Client: What is the target, and where does the antibody sit?

Consultant: It is a DNA-binding protein from Micrococcales, possibly a single domain. The site spans helical surfaces and a short loop. No assay stands behind this: every structure and binding effect is a model's prediction.

Client: The target sequence is: MWREAVGHELRGERTTQARTLADVARRAGVSTQYLSEIERGRKEPSSEVLEAVGSALSLTLLDLTSRVSGALARGAGDGARLLAA

The starting Fv is: VH: DVQLQESGPSLVKPSQTLSLTCSVTGDSLESSMWSWIRKFPGNRLEYMGYVQEDGDTRYNPSLKSRISITRDTSKNQYYLDLNSVTTEDTATYYCANTLFNYWGQGTLVTVSA VL: DIVLTQSPATLSVTPGNSVSLSCRASQSESNYFHWYQQKSHESPRLLIKYSWVLESGIPSRFRGRGRGTRFRLSINSVETEDFGMYFCQQAHNGIFTFGGGTKLEIK

Predicted complex (target, then binder):
Amino acid sequence: MWREAVGHELRGERTTQARTLADVARRAGVSTQYLSEIERGRKEPSSEVLEAVGSALSLTLLDLTSRVSGALARGAGDGARLLAA
Amino acid sequence: DVQLQESGPSLVKPSQTLSLTCSVTGDSLESSMWSWIRKFPGNRLEYMGYVQEDGDTRYNPSLKSRISITRDTSKNQYYLDLNSVTTEDTATYYCANTLFNYWGQGTLVTVSA
Amino acid sequence: DIVLTQSPATLSVTPGNSVSLSCRASQSESNYFHWYQQKSHESPRLLIKYSWVLESGIPSRFRGRGRGTRFRLSINSVETEDFGMYFCQQAHNGIFTFGGGTKLEIK
């Protein structure tokens, strides 16, 4: 639920910036595979890993959590439906 | 140094599947993200979708039920399939990297009975 | 959905004069805003990324500016090779939206 919403926002921002999985993973100090799994919502990263990935995308942890909270609060978004199911 | 080239049929009948190939040289498909874009008569551009390094895709929601983007990394090619075409799908189709600074030359596909 | 409205649809200019092309977003969703040029029988060419950053190899007579929902592309002292179509694009959440285009033509 939470990790799926986080992963969706991270992938959305990364692709909007036209950044590759390999580039962001390297900058964040994680493997490409681990970043892919975070984006798919299959792994629950520590707050330190989230901050590192966010920083690689020029997002603070506050920015990221605000986006995820906003997506969940909208109620009609894809994230809300996925989490309810 | 990166070059992209579209290939495929120029004429497709309504209700059929439009299938195109993009051949990439100068970079590996697994090292970047690769897109399809089309330009309609009247000069309107539409982003269609991409495939990324791990093979996952993301599509323009307007096309999601009809579009499929796949790849063959051994041939360094990626593909567009657009199902159930109509004459409104007549357009010039471009492949490009997802930064959009490398584009193919484009291929005109006409959908006509 | 984001709609990008470009104006004017057609802009006629004498070479040597300067012009400004406008793009307005229906919502302020993203700072990732780009400009492309497409001449007849050519593929689109990236001119400006992130609203103001000039792509490598693009002449300095092209300038981008804007924020929020209002963006402009300026061409100082238009040259004959500049005639063609100009498109704005907004990137948001992995989806890219193009404007309807402005045709720049010789007066």

Which residues meet?

Consultant: Numbering is sequential along each chain; H: and L: mark the antibody's heavy and light chains, and target residues have no prefix. CDR-H2 reaches R11, R14, T20, L21, S36 and R40, while the light chain covers G12, E13, T16 and Q17.

Client: Suppose we introduce L:A91->D. What happens to binding?

Consultant: It would likely weaken greatly. This CDR-L3 alanine rests against T16; with aspartate, no reliable complex emerges. Burying a charge there is probably costly.

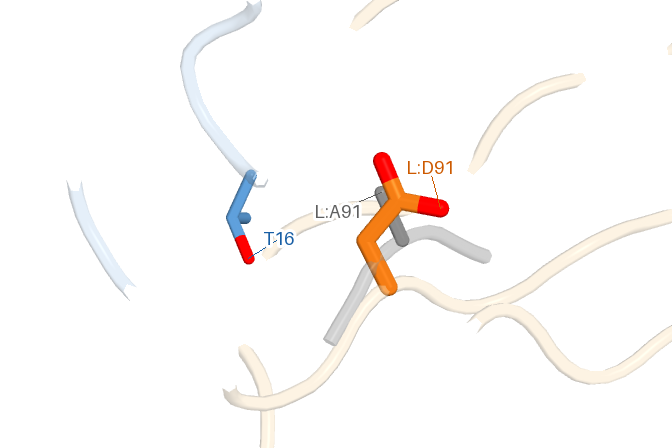
L:A91->D beside T16, with the old side chain gray, the new one orange and target residues blue. These views use one predicted model apiece and draw its polar contacts as dashes; some don't hold up in repeat predictions, and the text doesn't count them.

Client: Is H:D54->R with L:Y32->F and L:G94->N beneficial, detrimental or neutral?

Consultant: Strongly detrimental, by prediction. Originally H:D54 forms salt bridges with R11 and R40, L:Y32 hydrogen-bonds to E13 and Q17, and L:G94's backbone bonds to G12 and T16. The variant has no dependable pose. Arginine facing arginines is suspect, but no mutation is isolated.

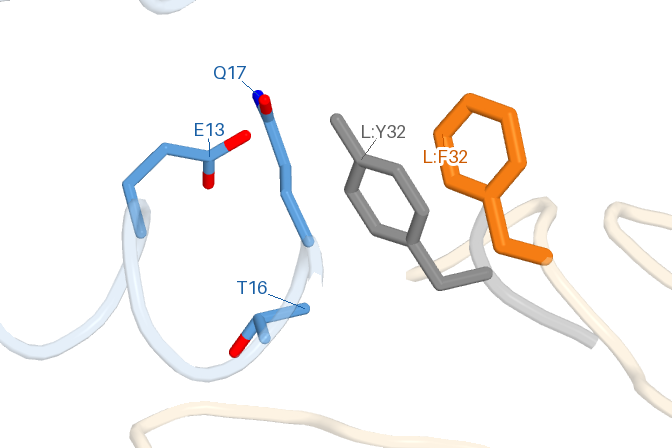
L:Y32->F near E13, T16 and Q17, overlaid on the earlier pose.

Client: Does L:F96->R hurt binding?

Consultant: No, it is predicted to help. Phenylalanine only grazes T15, whereas arginine donates a hydrogen bond to its backbone, plausibly explaining the gain. H:T98 also replaces H:M33 against A18. This becomes the baseline.

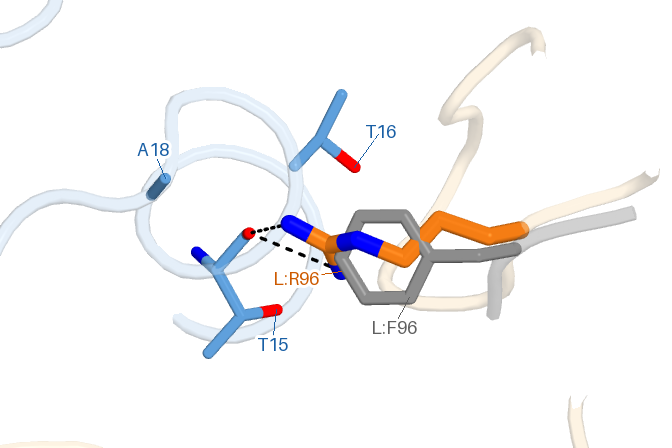
L:F96->R with T15, T16 and A18.

Client: Is combining H:R58->T, L:Y50->P and L:A91->L bad news?

Consultant: No, predicted binding rises sharply. The first two give up hydrogen bonds to the target's H8 and Q17, respectively, but leucine reaches A18 as well as T16. H:M33 shifts from T15 to T20, H:Q52 from R11 to L21, and H:E53 gains a bond to A22's backbone. A snugger fit may explain it, though credit stays shared. All three join the baseline.

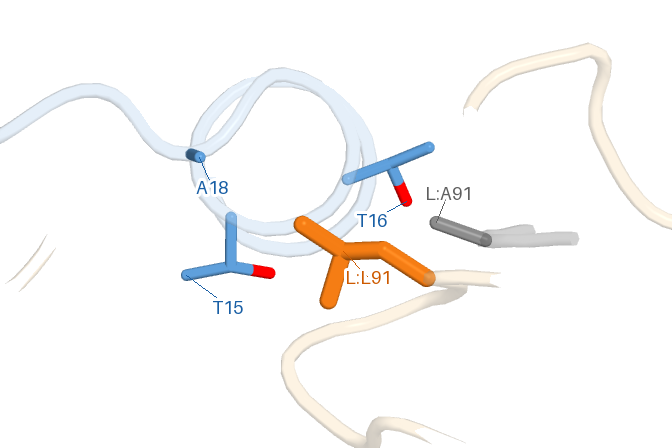
L:A91->L with T15, T16 and A18.

Client: What would L:R96->N do?

Consultant: Binding would probably fall steeply. In this baseline, arginine merely brushes A18; asparagine loses touch with the target. Other contacts shuffle, with H:D54 losing some grip on R40. Arginine may support the arrangement indirectly, since its own contact hardly explains the drop.

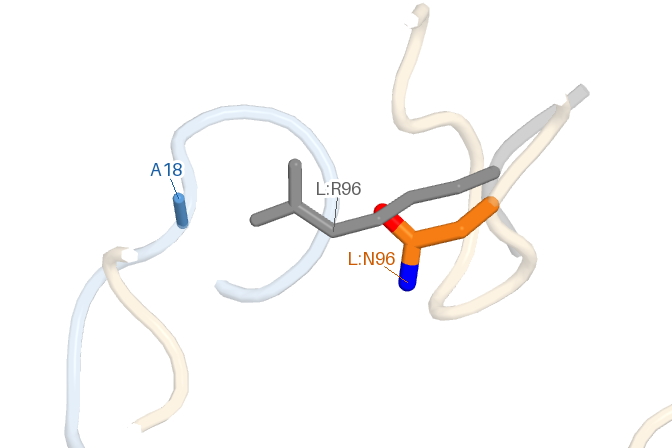
L:R96->N near A18.

Client: How would you label L:L91->R?

Consultant: Highly detrimental in the model. Leucine nestles against T16 and A18, while arginine leaves no credible pose. As with aspartate, charge seems unwelcome here.

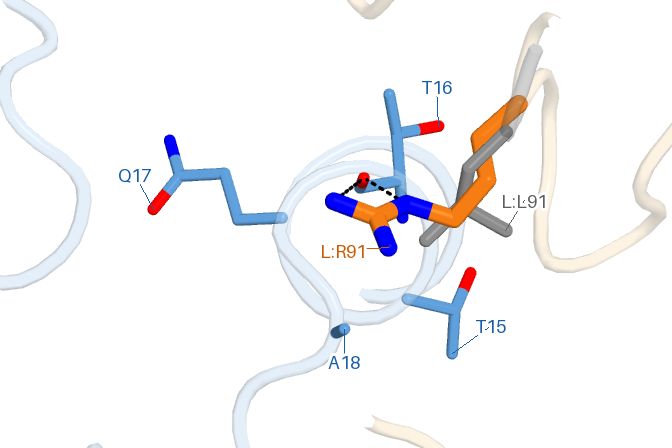
L:L91->R among T15, T16, Q17 and A18.

Client: Do H:D54->Q, L:Y32->F and L:N93->D together hurt?

Consultant: Yes, predicted binding suffers badly. In the baseline, H:D54 pairs with R11 and R40, L:Y32 lies against T16 and Q17, and L:N93's backbone bonds to T16. The variant finds no convincing placement. Glutamine cannot form those salt bridges, although the other mutations may contribute.

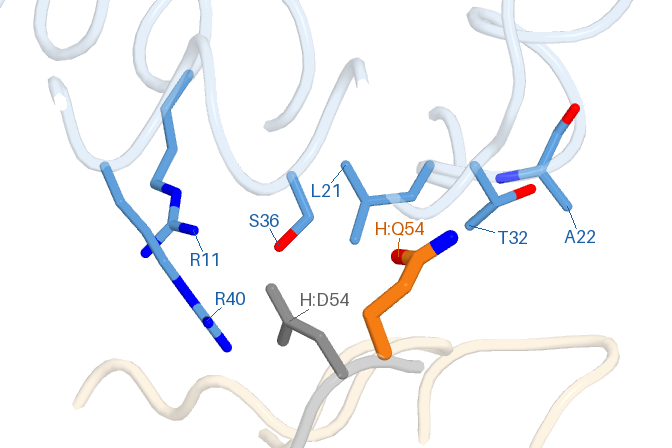
H:D54->Q amid R11, L21, A22, T32, S36 and R40, overlaid on the earlier pose.

Client: Frankly, is H:E53->Y bad news?

Consultant: Yes, expected binding drops sharply. Glutamate lies along T20 and L21, accepting hydrogen bonds from the L21 and A22 backbone. With tyrosine the pose becomes uncertain; its ring probably cannot reproduce that fit.

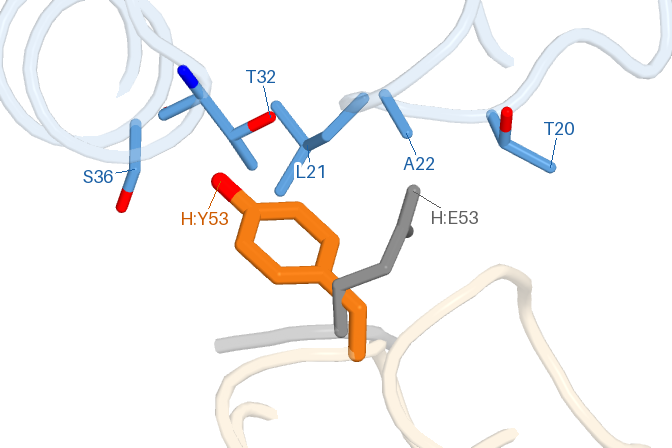
H:E53->Y near T20, L21, A22, T32 and S36, overlaid on the earlier pose.

Client: Suppose we combine H:S31->A, H:L99->P and L:L91->Q?

Consultant: Binding would likely be much weaker. The heavy-chain positions touch the target only lightly, before and after. Glutamine bonds to T16's backbone but gives up A18, and H:T98 leaves T20. Lost nonpolar contact could matter, as could proline reshaping CDR-H3.

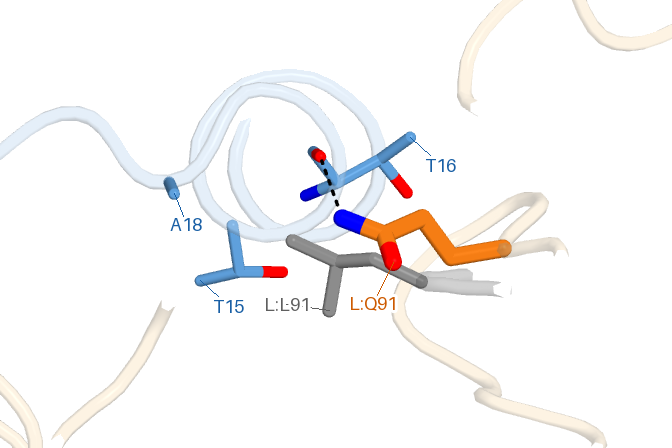
L:L91->Q with T15, T16 and A18.

Client: Which label fits H:S32->N?

Consultant: Detrimental, the model says. Both CDR-H1 side chains just skim T20, but H:D54's backbone bond to R40 disappears. The contacts offer no clear cause.

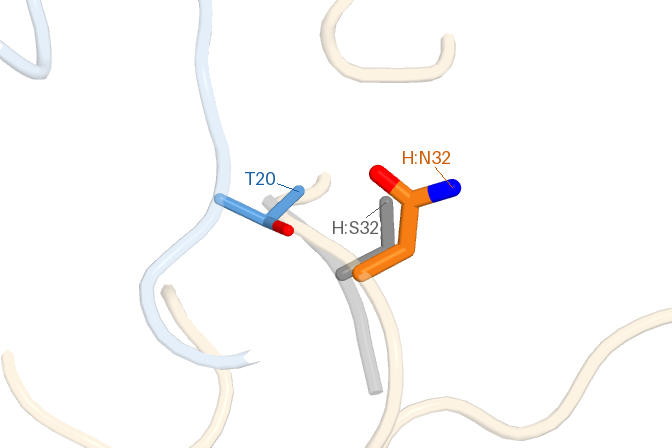
H:S32->N beside T20.

Client: Does L:L91->I hurt?

Consultant: Yes, greatly, by prediction. Isoleucine keeps T16 but misses A18. The heavy chain gains contacts at T15 and A18 while losing some at T20 and L21. These side chains are isomers, so shape apparently matters beyond hydrophobicity.

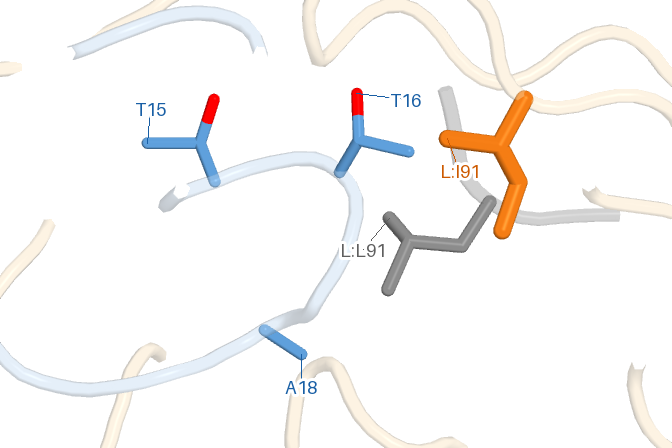
L:L91->I with T15, T16 and A18.

Client: Is H:E30->R with H:E53->Y and L:G94->A bad news?

Consultant: Yes, modelled binding suffers severely. In the baseline, H:E30 has no lasting target contact, H:E53 holds the L21 and A22 backbone, and L:G94's backbone bonds to T15. No trustworthy pose remains. The tyrosine is damaging alone, so it could suffice.

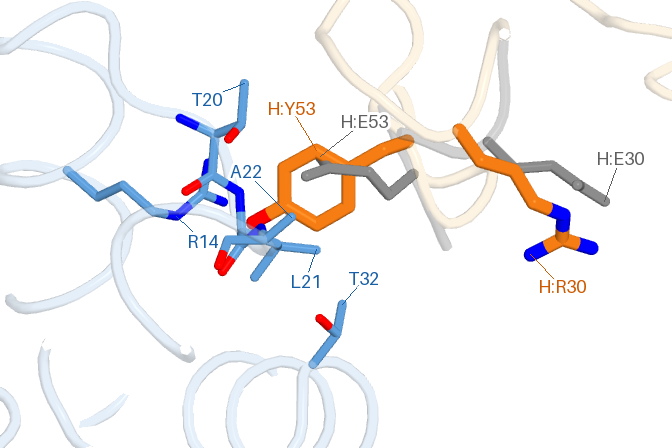
H:E53->Y and H:E30->R with R14, T20, L21, A22 and T32, overlaid on the earlier pose.

Client: What would happen with H:D56->S?

Consultant: Binding would probably weaken drastically. Aspartate bridges to R11 and R40; with short, neutral serine, the complex cannot be placed reliably. Those arginines appear to need this negative charge, even with H:D54 present.

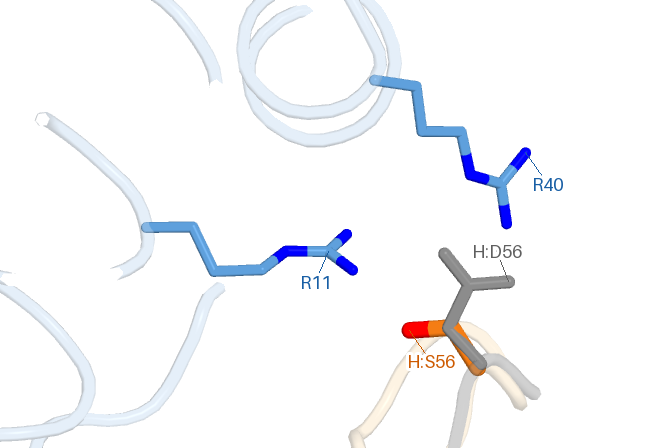
H:D56->S facing R11 and R40, overlaid on the earlier pose.

Client: And your label for H:E30->R alone?

Consultant: Neutral, as predicted. Neither side chain engages the target consistently, which likely explains the tolerance. H:D54's backbone bond to R40 vanishes here too, so that loss alone hardly explains the asparagine result at H:S32. The baseline stays.

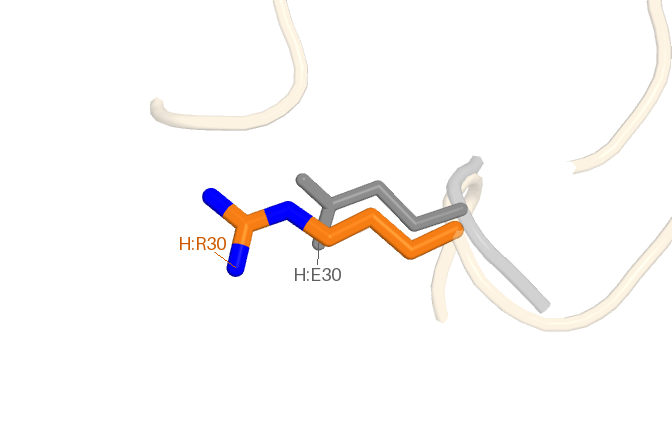
H:E30->R, with no target residue close enough to draw.

Client: Do H:Y50->L, H:Q52->E and L:Y32->S hurt?

Consultant: Yes, a large loss is expected. Beforehand, H:Y50 grazes T15, H:Q52 hydrogen-bonds to R14 and touches L21, and L:Y32 covers T16 and Q17. Afterwards the pose is unresolved. Removing aromatic surface may outweigh any attraction between glutamate and R14, but the effects cannot be separated.

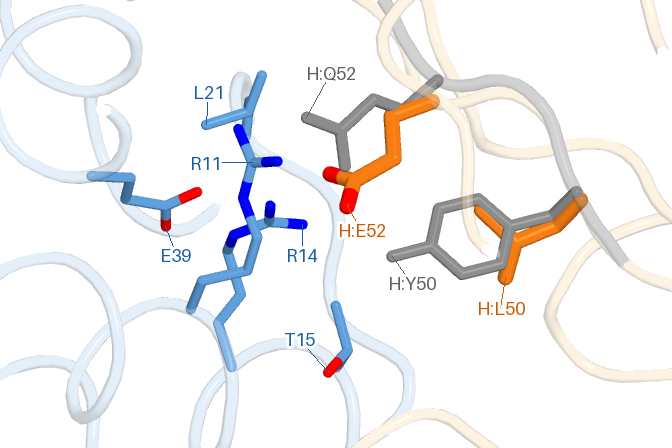
H:Q52->E and H:Y50->L with R11, R14, T15, L21 and E39, overlaid on the earlier pose.

Client: Which design comes out best?

Consultant: The one carrying L:F96->R, H:R58->T, L:Y50->P and L:A91->L. Its predicted binding far exceeds the start's, with moderate confidence in the interface.

Its sequence is: VH: DVQLQESGPSLVKPSQTLSLTCSVTGDSLESSMWSWIRKFPGNRLEYMGYVQEDGDTTYNPSLKSRISITRDTSKNQYYLDLNSVTTEDTATYYCANTLFNYWGQGTLVTVSA VL: DIVLTQSPATLSVTPGNSVSLSCRASQSESNYFHWYQQKSHESPRLLIKPSWVLESGIPSRFRGRGRGTRFRLSINSVETEDFGMYFCQQLHNGIRTFGGGTKLEIK

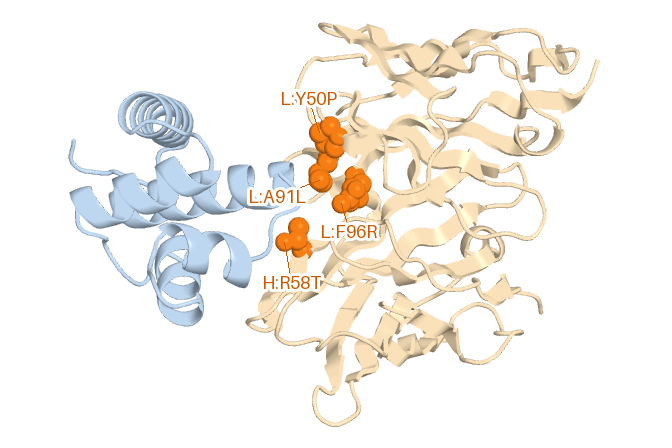
The final complex, with the target pale blue, the binder pale orange and side chains differing from the start as orange spheres.

Client: What does this target want from a binder?

Consultant: The predictions favor acidic side chains in CDR-H2: H:D54 and H:D56 facing R11 and R40, and H:E53 accepting backbone hydrogen bonds from L21 and A22. They favor leucine at L:91, spanning T16 and A18, and arginine at L:96. H:Q52, L:Y32, L:N93 and L:G94 also carry contacts, though none is varied alone, and H:D54 likewise changes only in combinations. The modelled outcomes argue against charge or isoleucine at L:91, tyrosine at H:53, serine at H:56, and asparagine at L:96 or H:32.